# A helical minibinder on the ATP synthase epsilon chain

The binder covers a face of β-strands and neighboring loops on the ATP synthase epsilon chain from Gammaproteobacteria. Nonpolar side chains fill the middle of this surface, with charged and polar groups around the rim. All structures and binding outcomes here are computed, not measured.

Target sequence: MAAMTVHLDIVSAEKSIFNGRVSHLQVSGAEGELGIMPGHTPLLTMIKPGMARIIKQNEEEEVFYLSGGMLEVQHSSVSVLADVVMRADEIDEQAALESKKRAEALMAEAGADFNYEAAMVELSKAMAQLRVVETIKKNIAR

The starting design, 83 residues long, meets this face with two helices: DEEEEEEEDEDEDDKEELFRQIKEIARILRKAARMAEALPDMIEDSGELTEEEEEHYFEMGNLIIKLFVKLIRRLVKLLKKLQ

Structure prediction before any mutation:
Amino acid sequence: MAAMTVHLDIVSAEKSIFNGRVSHLQVSGAEGELGIMPGHTPLLTMIKPGMARIIKQNEEEEVFYLSGGMLEVQHSSVSVLADVVMRADEIDEQAALESKKRAEALMAEAGADFNYEAAMVELSKAMAQLRVVETIKKNIAR
Amino acid sequence: DEEEEEEEDEDEDDKEELFRQIKEIARILRKAARMAEALPDMIEDSGELTEEEEEHYFEMGNLIIKLFVKLIRRLVKLLKKLQ
């Protein structure tokens, strides 16, 4: 009996970062983490900045950074359409740390009439990129 | 002549890569368009919408528009290389 899988396509304006069959997809949805498995009911929703985790047909795990986007689940296919996608080796960890510090400093300024919401979004993106890097480091160390 | 054949093979490989990228952009555009087409149906099926839910759907539309703009800019660059 073959393992149950569903077709997954993760794309951005740059290219398709993943196109293949998976048994599981985990993404950060609007209301929390979403786990998508074969047979999931139809769904169209927003994805927050975060780490996407897939389990491929061969049971290998792969993780990506998504800057946010949309998730569409249909009966036999799943599509993720994101503004930016990155593999772990594409993430500049130093730049992400600097972006995190910059966003935190802006949010900490009292009385500043700066765009607080934009700083929070940039913080979320930086933290998501750092989480992907940390996840890969843990997998290699194991 | 051999130089002509080499140049022709090299140009053919370059054109094949450009065509592949153009087809990939088209595929992504179709996917984005399908999601945009489904959005009104989802809104109607939701029935009563809170102000927060309406903002959520508006943000989905804005994201799709942003992706279209980026994809079209890429397509223009690729088409210029075919000239």
């Amino acid at each position: 009996m073959a393992a149950m899988t569903v077709h997954l396509d993760i794309v951005s304006a740059e290219k398709s970062i993943f196109n293949g069959r998976v048994s599981h997809l985990q993404v950060s949805g609007a209301e929390g983490e979403l786990g998508i498995m074969p047979g999931h009911t139809p769904l169209l929703t927003m994805i927050k900045p975060g780490m996407a985790r897939i389990i491929k047909q061969n049971e290998e795990e792969e993780v990506f950074y998504l800057s946010g986007g949309m998730l569409e689940v249909q009966h036999s296919s799943v599509s993720v359409l994101a503004d930016v996608v990155m593999r772990a080796d594409e993430i500049d960890e130093q730049a992400a740390l600097e972006s995190k510090k910059r966003a935190e400093a802006l949010m900490a300024e009292a009385g500043a009439d700066f765009n607080y919401e934009a700083a929070m979004v940039e913080l979320s993106k930086a933290m998501a990129q750092l989480r992907v890097v940390e996840t890969i480091k843990k997998n290699i160390a194991r | 002549d051999e130089e002509e054949e080499e140049e022709e093979d090299e140009d053919e490989d370059d054109k094949e890569e450009l065509f592949r990228q153009i087809k990939e952009i088209a595929r992504i555009l179709r996917k984005a368009a399908r999601m945009a087409e489904a959005l009104p149906d989802m809104i109607e099926d939701s029935g009563e919408l809170t102000e927060e839910e309406e903002e959520h759907y508006f943000e989905m539309g804005n994201l799709i528009i942003k992706l279209f703009v980026k994809l079209i800019r890429r397509l223009v660059k690729l088409l210029k290389k075919l000239q």

Mutations always refer to the binder. Each variant is built on and compared with the template, the best design up to that point.

## Along helix 2

Here Glu59Thr keeps predicted binding about steady. The glutamate only grazes target Met46, while threonine rests against it, and binder Lys66 moves closer to target Asp83. These small additions make no evident difference, and the starting design remains the template.

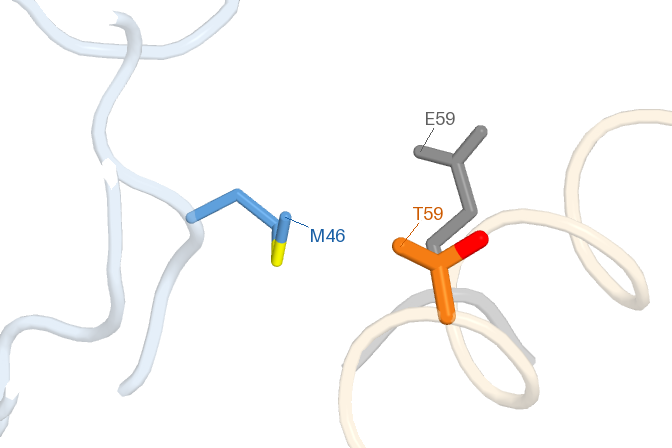
Glu59Thr beside target Met46, with the old side chain in gray, the new one in orange and target residues in blue. Only one of the repeated predictions is pictured each time, with dashes for its possible hydrogen bonds; the description keeps to bonds found in a majority of the models.

Under Leu71Ile, modelled binding is far better. Leucine contacts target Ala13, and isoleucine keeps that contact while also reaching target Leu81. On helix 1, binder Glu24 settles against target Lys15 and Ser16, and Ile25 meets target Glu14, although binder Arg74 loses its hydrogen bonds to the backbone of Ala13 and Glu14. The β-branched side chain probably fits better between loop and strand, helping both helices to seat. Leu71Ile is carried forward.

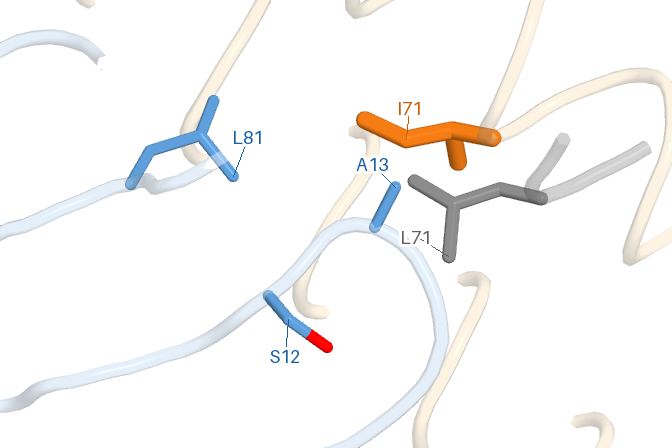
Leu71Ile with target Ser12, Ala13 and Leu81.

With Glu55Lys + Leu67Arg, the binder is expected to bind far less tightly. The complex can no longer be modelled reliably, so the new contacts are unknown. In the template, Glu55 has no stable contact with the target, whereas Leu67 lies against target Leu81 and Asp83. A long, charged side chain at that partly nonpolar site is the likelier cause, but the pair does not isolate it.

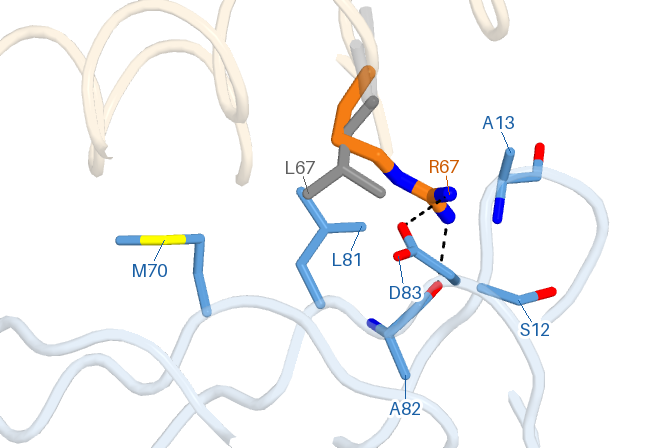
Leu67Arg with target Met70, Leu81, Ala82 and Asp83.

## Helix 1 beside Asp9 and Val11

The predicted outcome for Arg27Ser + Ile28Tyr, against the template, is a large loss. Serine gives up the arginine's salt bridge to target Asp9 and hydrogen bond to Ser16. Tyrosine retains the isoleucine's contact with target Val11 and bonds to the Ser16 backbone, but loses Lys15. Binder Glu24 also lets go of Lys15 and Ser16. The bulky ring may displace helix 1 from this loop, though either mutation could be responsible.

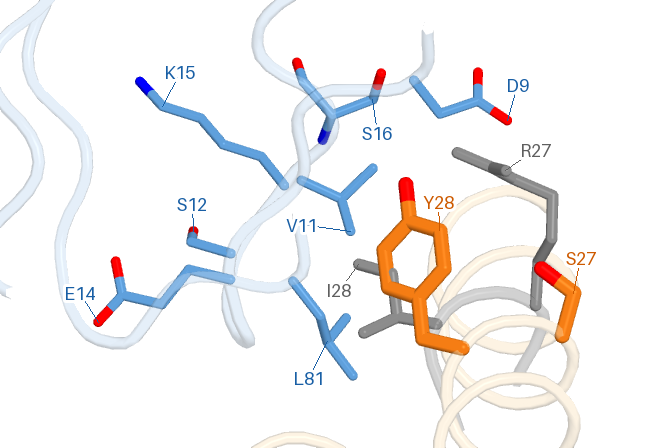
Arg27Ser + Ile28Tyr with target Asp9, Val11, Lys15 and Ser16.

## The surface from Leu44 to Leu81

Here Leu39Gln + Leu67Met sharply lowers predicted binding. Position 39 only brushes target Leu44 with either side chain. Methionine keeps the leucine's contacts with target Leu81 and Asp83 and adds Ala82, so the contacts do not explain the drop. A more flexible residue at 67 or a polar one at 39 might be to blame.

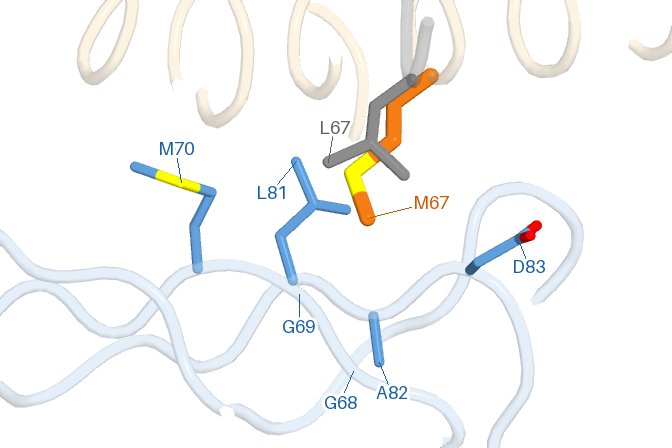
Leu67Met with target Met70, Leu81, Ala82 and Asp83.

Under Leu63Ile, computed binding is essentially unaffected. Both isomers cover target Met46, Gly69 and Met70. This patch appears to accept either branching pattern, and the template keeps leucine.

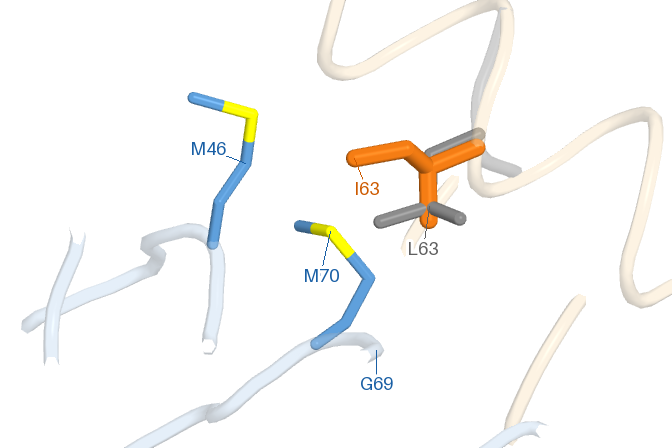
Leu63Ile with target Met46, Gly69 and Met70.

With Leu67Gln, the binder is expected to bind less tightly. Glutamine still touches target Leu81 and now hydrogen-bonds to Asp83. Binder Leu39 gains contact with target Leu44, but Leu63 leaves target Gly69, and Glu24 loses both Lys15 and its bond to the Ser16 backbone. The new hydrogen bond apparently cannot replace the fit of leucine. Together with the arginine and methionine variants, this suggests that position 67 favors a compact, branched, nonpolar side chain.

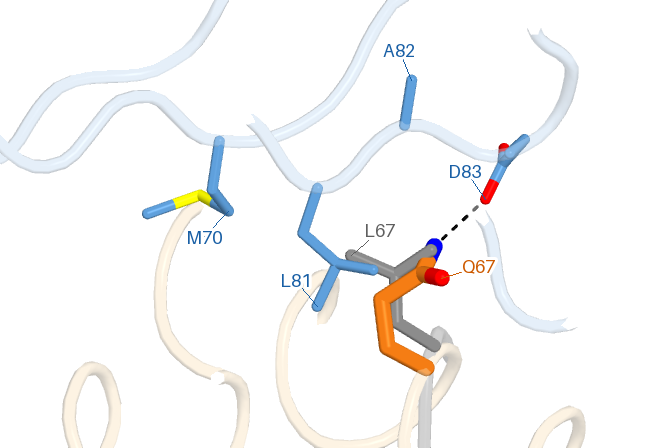
Leu67Gln with target Met70, Leu81, Ala82 and Asp83.

## The Lys15–Ser16 loop and the Met70 patch

The predicted outcome for Glu24Gln + Ile64Leu is a wash. Glutamine reproduces the glutamate's contacts with target Lys15 and Ser16, including the backbone hydrogen bond, and leucine takes over from isoleucine against target Met70. Binder Arg27 loses its links to target Asp9 and Ser16 with no net cost. Position 24 therefore seems not to need a negative charge. Neither mutation is kept.

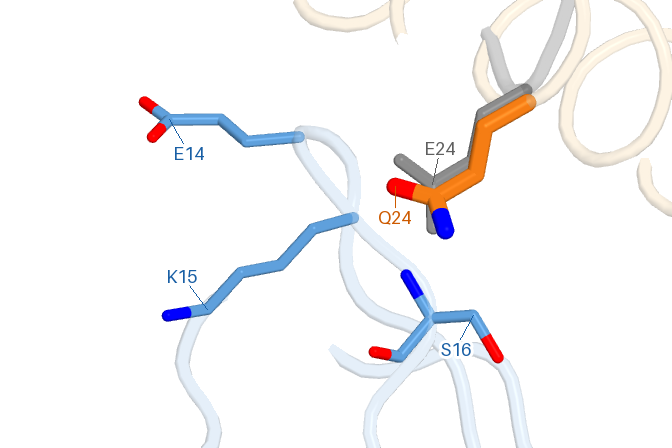
Glu24Gln with target Glu14, Lys15 and Ser16.

Here Glu24Arg + Ile64Met lowers modelled binding. Methionine maintains the contact with target Met70, but arginine finds no lasting hold on Lys15 or Ser16. Binder Ile25 parts from target Glu14, and Arg27 again loses Asp9 and Ser16. Unlike glutamate or glutamine, arginine cannot accept a hydrogen bond with its side chain, and it brings positive charge near Lys15. That is a plausible cause, although Ile64Met may contribute.

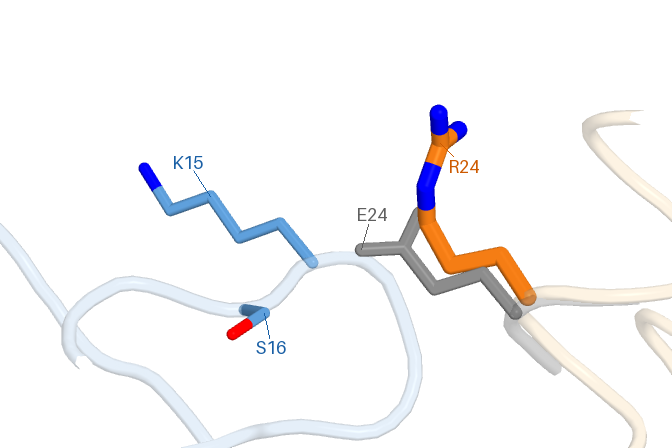
Glu24Arg with target Lys15 and Ser16.

Under Glu24Lys + Met60Gln, predicted binding is far worse. No dependable arrangement of the complex emerges. Lysine puts a positive charge where Glu24 held the target loop, while glutamine puts a polar amide where Met60 lay across target Leu44, Thr45 and Met46. Either change could be costly, and their effects cannot be separated.

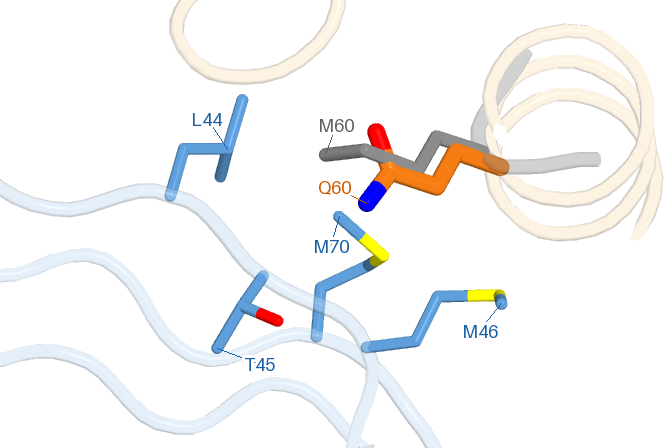
Met60Gln with target Leu44, Thr45, Met46 and Met70.

## The Asp9 strand and the loop that follows it

With Lys31Ile + Arg74Lys, the binder is expected to bind more tightly. Isoleucine stays against target Asp9 and Val11, giving up the lysine's salt bridge to Asp9 and hydrogen bond to Ser79. At position 74, where arginine only skimmed target Ala13 and Glu14, lysine forms a salt bridge with Glu14. Binder Arg34 now bonds to target Ser79, and Leu39 closes onto target Leu44. Nonpolar cover for Val11 and the new charge pair could both help, so neither mutation takes sole credit. Both join Leu71Ile in the template.

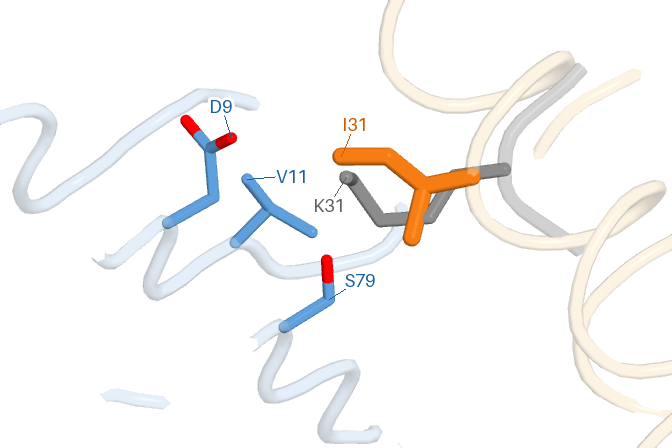
Lys31Ile with target Asp9, Val11 and Ser79.

The computed outcome for Ile28Leu is a loss of binding. Leucine contacts target Val11 and Lys15 just as isoleucine does. Elsewhere, binder Lys70 gains target Ala13 while Ile25 loses target Glu14. The altered branching may shift helix 1 against the loop, but the contacts offer little further explanation.

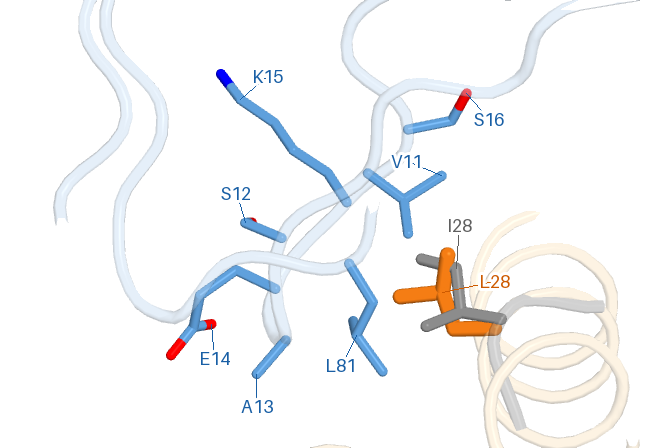
Ile28Leu with target Val11, Glu14, Lys15 and Ser16.

Here Glu24Trp greatly lowers predicted binding. The indole spreads over the target loop from Ala13 to Ser16, but the glutamate's hydrogen bond to the Ser16 backbone disappears. Neighboring binder residues also lose partners on the target: Ile25 leaves Glu14, Arg27 leaves Ser16, and Ile28 leaves Lys15. The ring probably crowds them out, so wider coverage by one residue comes at the expense of the surrounding fit.

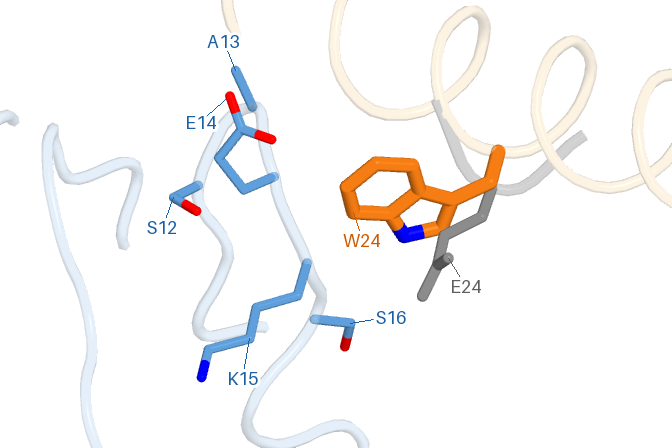
Glu24Trp with the target loop from Ser12 to Ser16.

## The binder's N-terminus and the Met46 edge

Under Asp1Ser, modelled binding is about the same. Neither residue makes a lasting contact with the target from this terminal loop, so removing the charge would be expected to matter little. The template is unchanged.

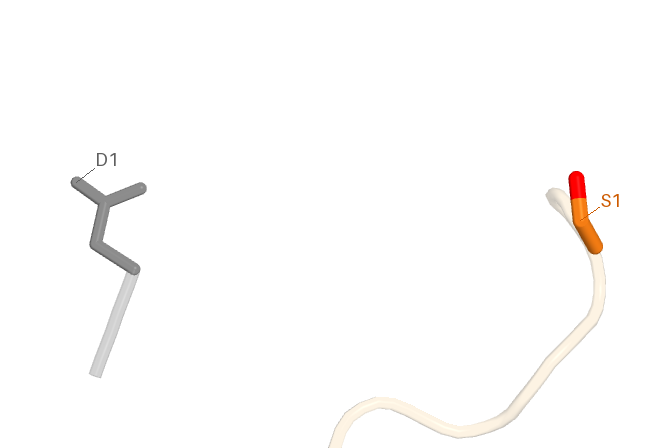
Asp1Ser, with the old binder laid onto the new pose and no target residue close enough to be drawn.

With Glu59Asp, the binder is expected to bind about as tightly. In the current template, glutamate lies against target Met46, and the shorter aspartate does likewise. As with threonine earlier, this edge position seems tolerant, and Glu59 stays.

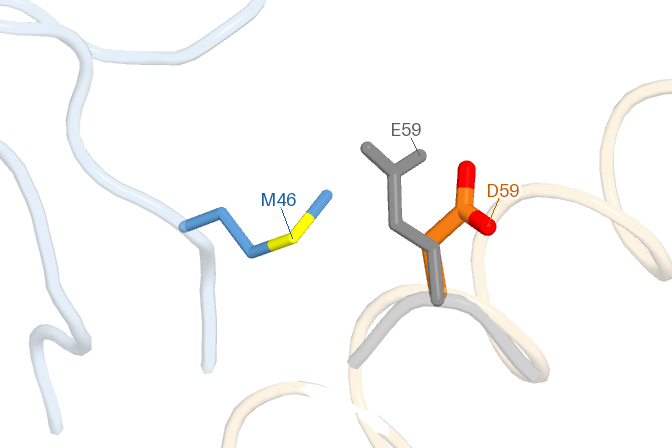
Glu59Asp beside target Met46.

## Around Ser12 and the acidic rim

The predicted outcome for Ile28Asn is no real change. Asparagine keeps the contact with target Val11 and trades nonpolar contact with Lys15 for hydrogen bonds to the backbone of Ser12 and Lys15. Binder Lys74 draws closer to target Glu14, while Arg27 and Arg34 lose their bonds to target Ser16 and Ser79, respectively. The new backbone bonds may offset these losses. Since asparagine is tolerated and leucine is not, fit to the loop appears to matter more here than hydrophobicity. The template retains Ile28.

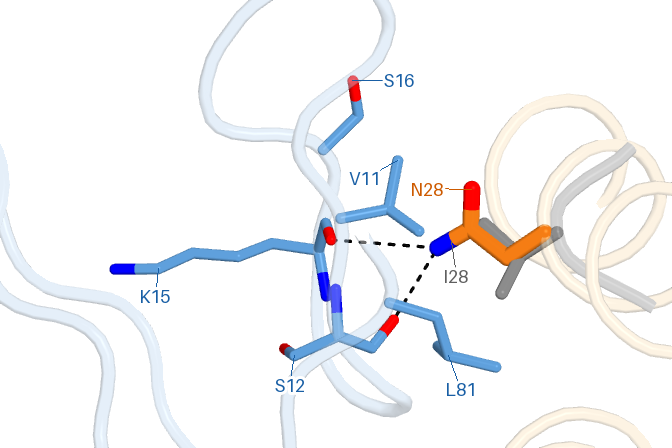
Ile28Asn with target Val11, Ser12, Lys15 and Ser16.

Here Lys70Phe steeply lowers computed binding. The lysine forms a salt bridge with target Asp83, whereas phenylalanine lies against target Ala13 and Glu14 instead. Binder Lys66 loses its own salt bridge to Asp83, and Arg27 its bond to target Ser16. The acidic side chain is thus left without its lysine partners, which the ring's new contacts evidently fail to make up for.

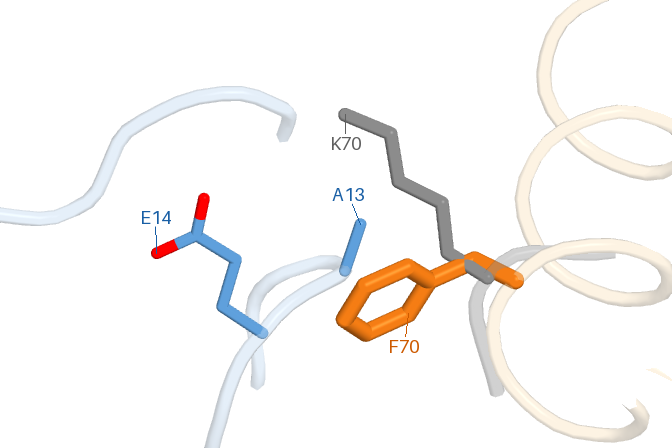
Lys70Phe with target Ala13 and Glu14, the old binder laid onto the new pose.

Under Ile31Glu + Arg34Lys, predicted binding is far worse. Glutamate hydrogen-bonds to target Ser79, but gives up the isoleucine's contact with Val11 and places negative charge close to Asp9 and Glu72. Lysine hardly reaches target Glu72, losing the arginine's salt bridge there and its bond to Ser79. Binder Leu39 also leaves target Leu44. Repulsion and the lost charge pair probably both count, though neither mutation is tested alone.

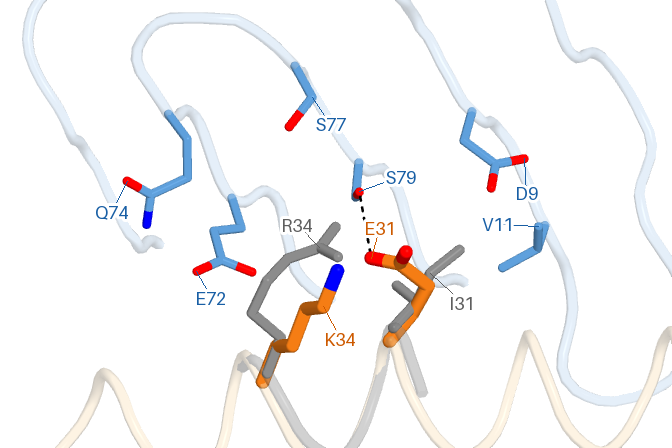
Ile31Glu + Arg34Lys with target Asp9, Val11, Glu72 and Ser79.

## What this surface asks of a binder

The best design overall carries Lys31Ile + Leu71Ile + Arg74Lys. It is predicted to bind far better than the starting design, with a confidently modelled interface.

Final sequence: DEEEEEEEDEDEDDKEELFRQIKEIARILRIAARMAEALPDMIEDSGELTEEEEEHYFEMGNLIIKLFVKIIRKLVKLLKKLQ

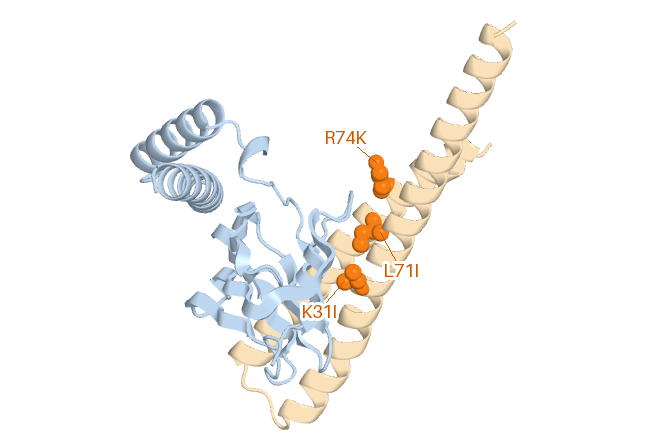
The final complex, with the target in pale blue, the binder in pale orange and side chains that differ from the start as orange spheres.

The predictions favor a closely fitted nonpolar center. Binder Ile71 spans target Ala13 and Leu81, with Leu67 alongside, and isoleucine at 28 and 31 covers target Val11. Met35, Met60, Leu63 and Ile64 cover the target patch formed by Leu44, Met46 and Met70, although Met35 is never varied and Met60 only in a pair. Shape matters: exchanging leucine and isoleucine changes predicted binding at 28 and 71, but hardly at 63.

Around the rim, the models favor positive side chains facing the target's acids, most clearly Lys70 at Asp83. Lys66 shares that partner, Arg34 meets Glu72, and Lys74 meets Glu14. Arg27 pairs with Asp9, though one variant loses that bridge at no net cost. Position 24 appears to want a modestly sized hydrogen-bond acceptor, glutamate or glutamine, for the Ser16 backbone. Positions 1 and 59 accept the changes tried.

The predictions argue against aromatic rings at 24 and 70 and against glutamine at 67. With less certainty, because the mutations come in pairs, they also disfavor positive charge at 24, tyrosine at 28, negative charge at 31, a polar residue at 60, and arginine or methionine at 67.